The starting design was an 86-residue minibinder modelled against coenzyme PQQ synthesis protein D (PqqD) from Nocardia. It sat with its fourth helix across the target's strands and a short strand of its own paired alongside them. All structures and binding effects described here were computed, and none was measured.

Target sequence: MTPKQLADISVALQPHAVCRRTTSGLTMLFDRAKGVMYELNESASAIVELLSTDPMPVGQIVDTLCAQFEAPSEEIAADVQVFVDDFLEAGMLKTS

Starting binder sequence: SKREFDFRLAVKFEDFYKYFKDKKERKLVEKVRRMVVRFLKNKSKKEDLEKLLKEVREARKKTKNKDLRRVLEIYEIVFEDFIENN

On the binder's fourth helix, I74, Y75, I77, V78 and F82 covered a hydrophobic patch formed by target M28, F30 and M37. Polar contacts ringed this patch: binder E73 hydrogen-bonded to target T23, R70 formed a salt bridge with target E39, and D81 paired with target R20 and R32. Nearby, binder V11 made a backbone hydrogen bond with target E39, and F13 rested on target Y38.

## Candidate 1

K2→N + K12→R + I77→L left predicted binding about the same. Binder R12 gained contact with target V36 and Y38, L77 kept target R20 but traded M28 for T22, and N2 only grazed target E70. These conservative swaps were tolerated together, but the starting design stayed in place.

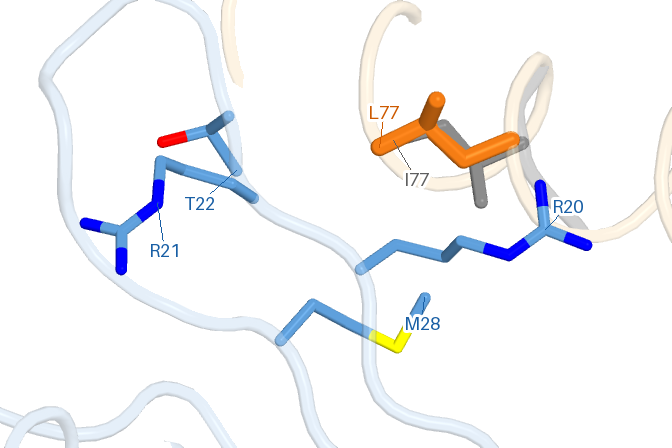
I77→L beside target R20, R21, T22 and M28, with the old side chain in gray, the new one in orange and target residues in blue. The close-ups each come from a single predicted structure, whose polar contacts are dashed; the text counts only contacts that most of the models share.

## Candidate 2

R3→N alone made no appreciable difference to computed binding. Neither side chain held a steady contact from this binder loop, which may explain why the lost charge mattered little. The mutation was not kept.

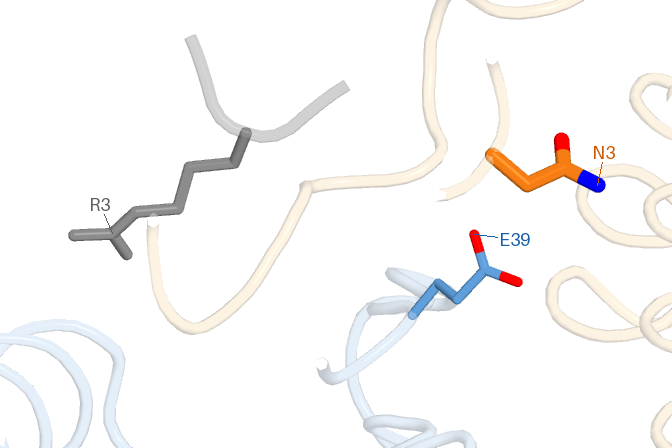
R3→N with target E39, the old binder laid onto the new pose.

## Candidate 3

D6→V + L40→Y + E73→S gave a poorer predicted binder, with no reliable placement on the target. Binder D6 had made no lasting contact, and L40 had only brushed target R32, K34 and G35. E73, however, had hydrogen-bonded to target T23, which the much shorter serine might not reach. Its share of the loss could not be separated, and the set was dropped.

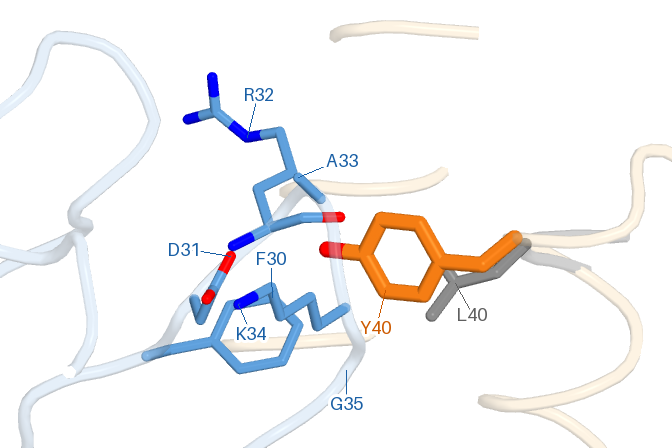
L40→Y near target F30 through G35, the variant laid onto the earlier design's pose.

## Candidate 4

With F13→L + R70→H + V78→Q, computed binding went down. The model found no convincing pose, so only the old contacts offered clues. Histidine probably could not sustain binder R70's salt bridge to target E39, glutamine put a polar group where V78 had met target F30 and M37, and leucine removed the ring resting on target Y38. None was carried forward.

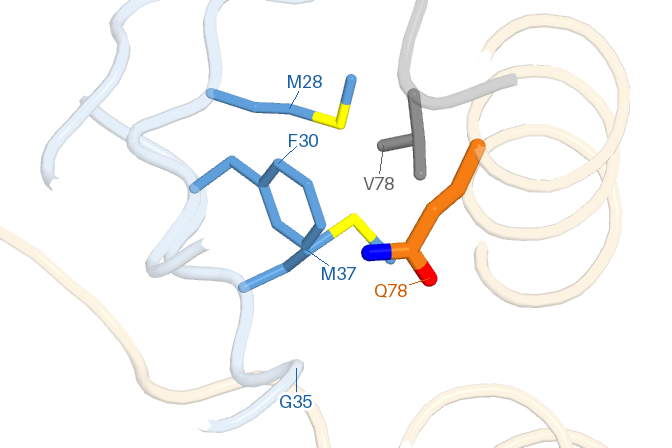
V78→Q among target M28, F30, G35 and M37.

## Candidate 5

F16→Y + Y75→E + I77→D came out behind in the prediction and was discarded. Its pose was uncertain. Binder F16 had scarcely reached target E39, but Y75 had lain against target M37, and I77 against R20 and M28. Acids beside methionines would give up water with little in return, a plausible cost here.

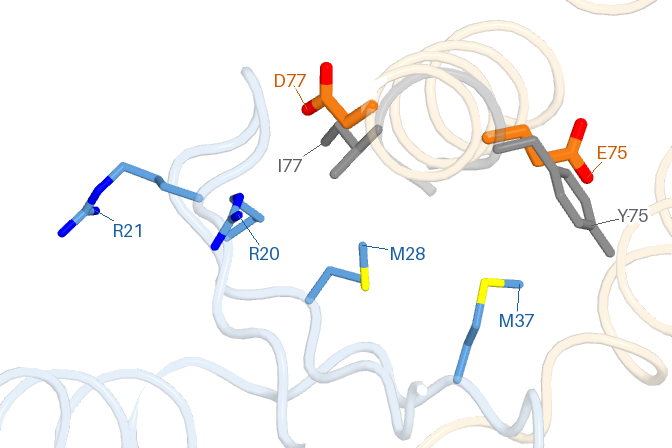
I77→D and Y75→E near target R20, R21, M28 and M37, the variant laid onto the earlier design's pose.

## Candidate 6

K12→I made the design less likely to bind, by the model, and left it without a dependable pose. Binder K12 had held no steady contact, so the contacts did not explain the drop. Since arginine had been tolerated in candidate 1, this strand position may prefer a long, charged side chain. Lysine stayed.

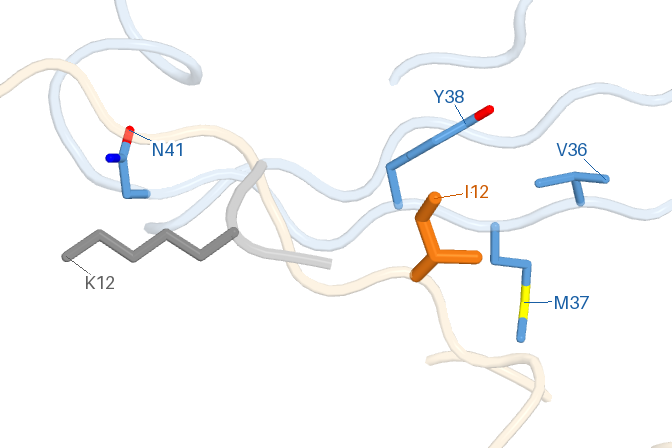
K12→I near target V36, M37, Y38 and N41, the variant laid onto the earlier design's pose.

## Candidate 7

Predicted binding was stronger with K2→N + F13→V + V37→K, which became the best design so far. Where binder F13 had simply leaned on target Y38, V13 touched both M37 and Y38 and made a backbone hydrogen bond to M37. Binder F7 also reached target V82, while N2 and K37 made no stable contacts. The smaller valine may have let the backbones approach more closely, though its effect was not isolated.

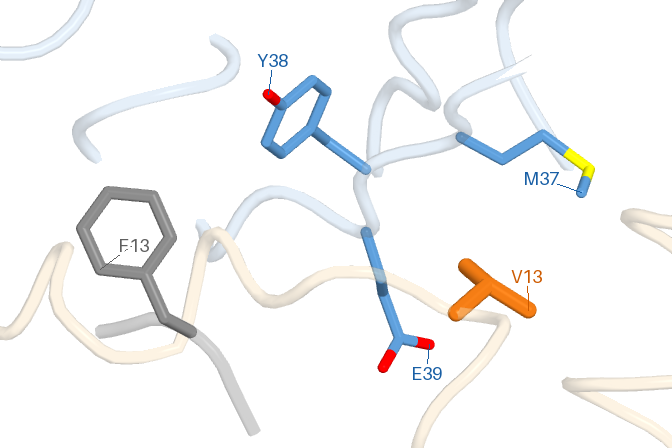
F13→V beside target M37, Y38 and E39, the old binder laid onto the new pose.

## Candidate 8

D6→Q + A10→S + V13→L weakened predicted binding and was set aside. Binder Q6 gained a backbone hydrogen bond to target S43, and S10 stayed against target F87, though a hydroxyl suits that ring less well than alanine's methyl group. L13 kept its bond to target M37 but shifted from Y38 to E39, and binder F7 lost target V82. A new hydrogen bond was no guarantee of a gain overall.

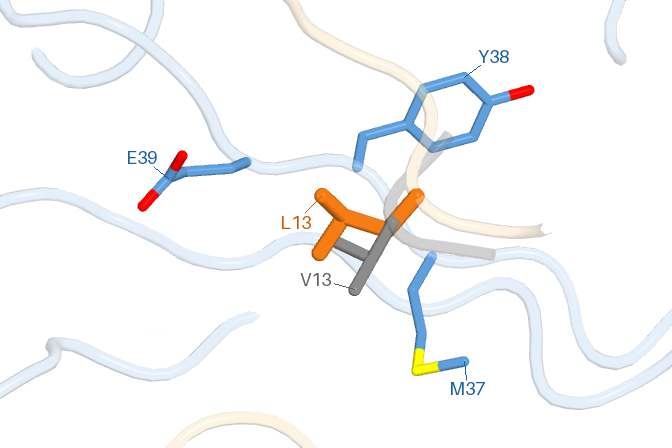
V13→L beside target M37, Y38 and E39.

## Candidate 9

S1→N + V11→R came out ahead in the prediction, and both mutations were carried forward. Binder R11 preserved the backbone hydrogen bond to target E39 and added a salt bridge with it. Elsewhere, binder V13 reached E39 as I74 left it, and binder V36 met target G35. Because position 1 had no steady contact in either form, the new charge pair was the likelier cause.

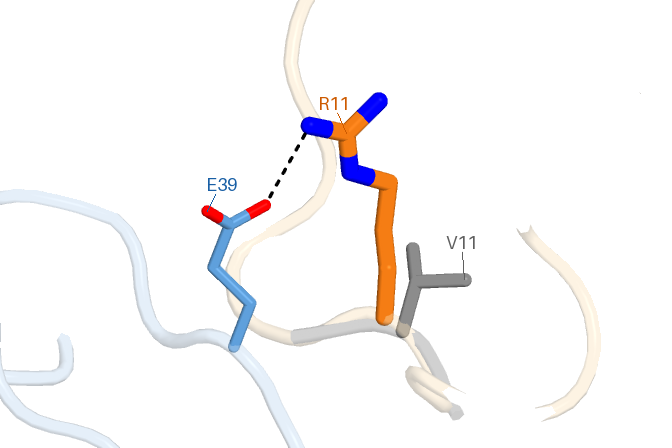
V11→R beside target E39.

## Candidate 10

Computed binding fell sharply with A10→S + K37→Y + E73→G, so none was kept. Binder S10 still met target F87, and position 37 remained at the fringe. Glycine at 73 erased the contacts with target T22 and T23, including the hydrogen bonds, and may also have loosened the helix. Binder I74 lost target M28 and L9 lost target D79, although F5 gained target S43, F69 and I76.

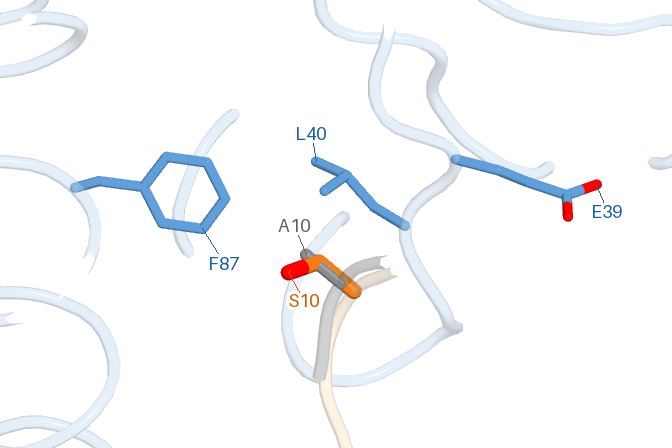
A10→S near target E39, L40 and F87.

## Candidate 11

K12→L + V36→G + I74→L was a far poorer predicted binder and was rejected. In the best design so far, binder K12 lay across target V36 and Y38, but leucine kept only V36. Binder G36 lost target G35, and L74 retained target M28 but not M37. Binder L9 also lost its backbone hydrogen bond to target N41. Each mutated site gave up contact, so no single one could be blamed.

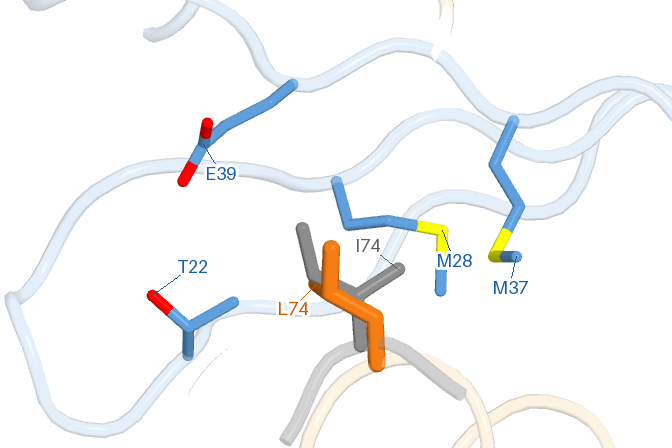
I74→L among target T22, M28, M37 and E39.

## Candidate 12

I74→R alone raised computed binding and produced the new best design so far. Binder R74 kept target M28 and M37 and extended to T22. Arginine's hydrocarbon stem can cover methionines while its charged tip stays near water, which may suit the edge of this patch. Binder V36 moved from target G35 to F30 and L40 settled against target R32, while V13 let go of target Y38 and E39.

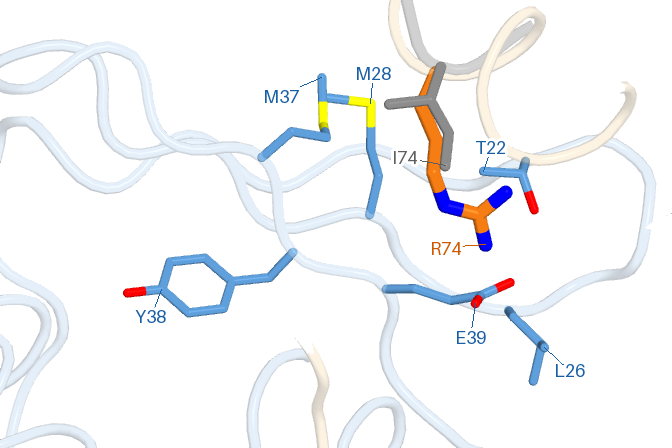
I74→R among target T22, L26, M28, M37, Y38 and E39.

## Candidate 13

Predicted binding was much weaker with E4→Q + E14→L + L40→I, and the set was dropped. Binder positions 4 and 14 were marginal before and after. I40 only skimmed the target loop where L40 had rested on R32, perhaps because isoleucine branches closer to the backbone. Binder L9 lost target V82 and R11 made less contact with target E39, while R3 picked up target E42, F69 and E70.

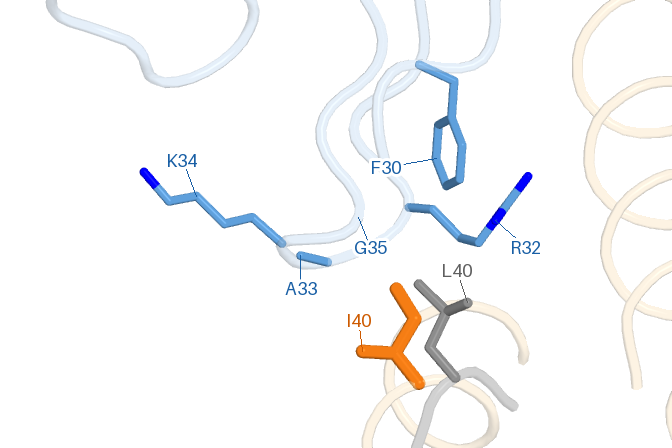
L40→I near target F30, R32, A33, K34 and G35.

## Candidate 14

V13→L, this time alone, left the design far less likely to bind, by the model. Binder L13 kept the backbone bond to target M37 and added contact with E39. Farther away, binder L9 lost target D79 and V82 as F5 gained target S43, L65 and F69. The extra bulk may have displaced the binder's opening segment, consistent with the earlier gain when phenylalanine gave way to valine. V13 was retained.

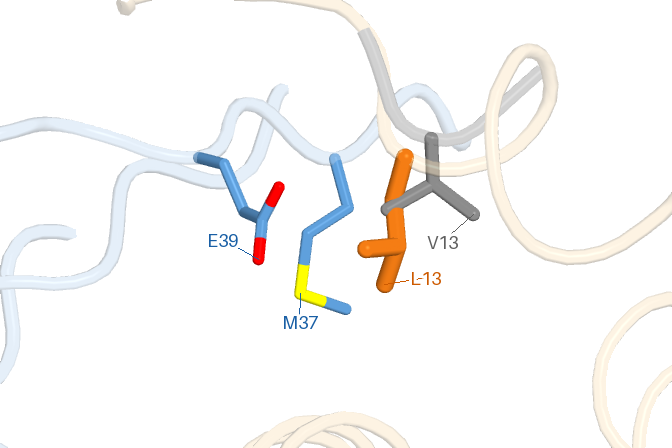
V13→L beside target M37 and E39.

## Candidate 15

R8→K + L40→I + E73→I lowered computed binding and was not adopted. Binder K8 preserved the backbone hydrogen bond to target N41, but I40 again loosened its hold on target R32, and I73 could not replace glutamate's hydrogen bonds to target T23. Binder D81 also lost its salt bridge to target R20. Those losses probably outweighed a new contact between binder V78 and target M28.

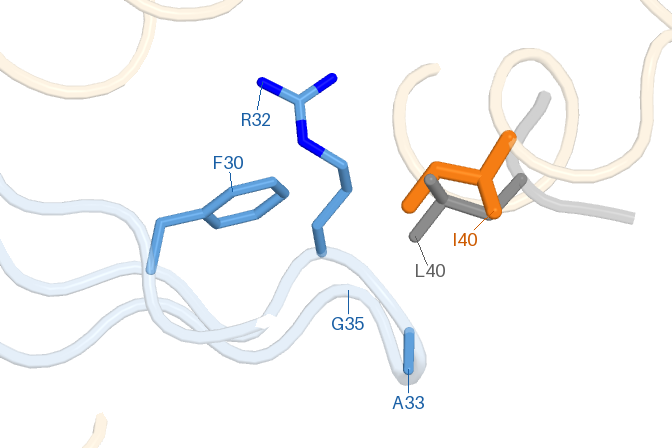
L40→I near target F30, R32, A33 and G35.

## Candidate 16

R3→N + R33→I + I77→L yielded a better predicted binder, and all three mutations were kept. Binder N3 now lay against target F69, L77 retained target M28 while leaving R20, and V78 gained M28. Position 33 made no steady contact either way. R3→N and I77→L had each appeared earlier without benefit, so the gain may have depended on the intervening changes or on R33→I.

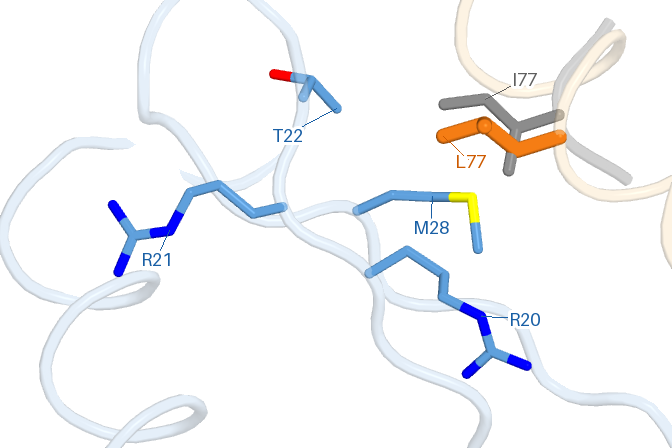
I77→L beside target R20, R21, T22 and M28.

## The final design and what the target favors

Candidate 16 was the best overall, with a confidently modelled interface and much stronger predicted binding than the start. It carried S1→N + K2→N + R3→N + V11→R + F13→V + R33→I + V37→K + I74→R + I77→L.

Final binder sequence: NNNEFDFRLARKVEDFYKYFKDKKERKLVEKVIRMVKRFLKNKSKKEDLEKLLKEVREARKKTKNKDLRRVLERYELVFEDFIENN

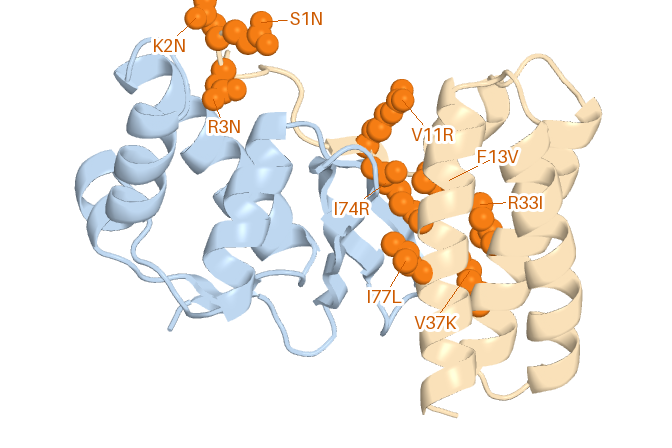
The whole final complex, with the target in pale blue, the binder in pale orange and the side chains that differ from the start as orange spheres.

The predictions favor a binder that pairs its backbone with target M37, E39 and N41, here through positions 13, 11 and 9. Along that stretch they favor a small valine at 13, a long basic residue at 12, and arginine at 11 to join R70 against target E39. Binder F5, L9 and A10 supply nonpolar cover for the target's helices, including I76, V82, F83 and F87.

Over target M28, F30 and M37, the predictions favor hydrophobic side chains at binder 75, 77, 78 and 82, with arginine at 74 reaching toward target T22. Around that patch, binder E73 provides hydrogen bonds to target T23, D81 answers target R20 and R32, and L40 rests on R32.

The clearest choices to avoid are leucine at binder 13 and isoleucine at 12, each unfavorable in the prediction on its own. Replacing E73, putting isoleucine at 40 or serine at 10, and placing acids or glutamine over the hydrophobic patch also look unfavorable, though these were only tried alongside other mutations.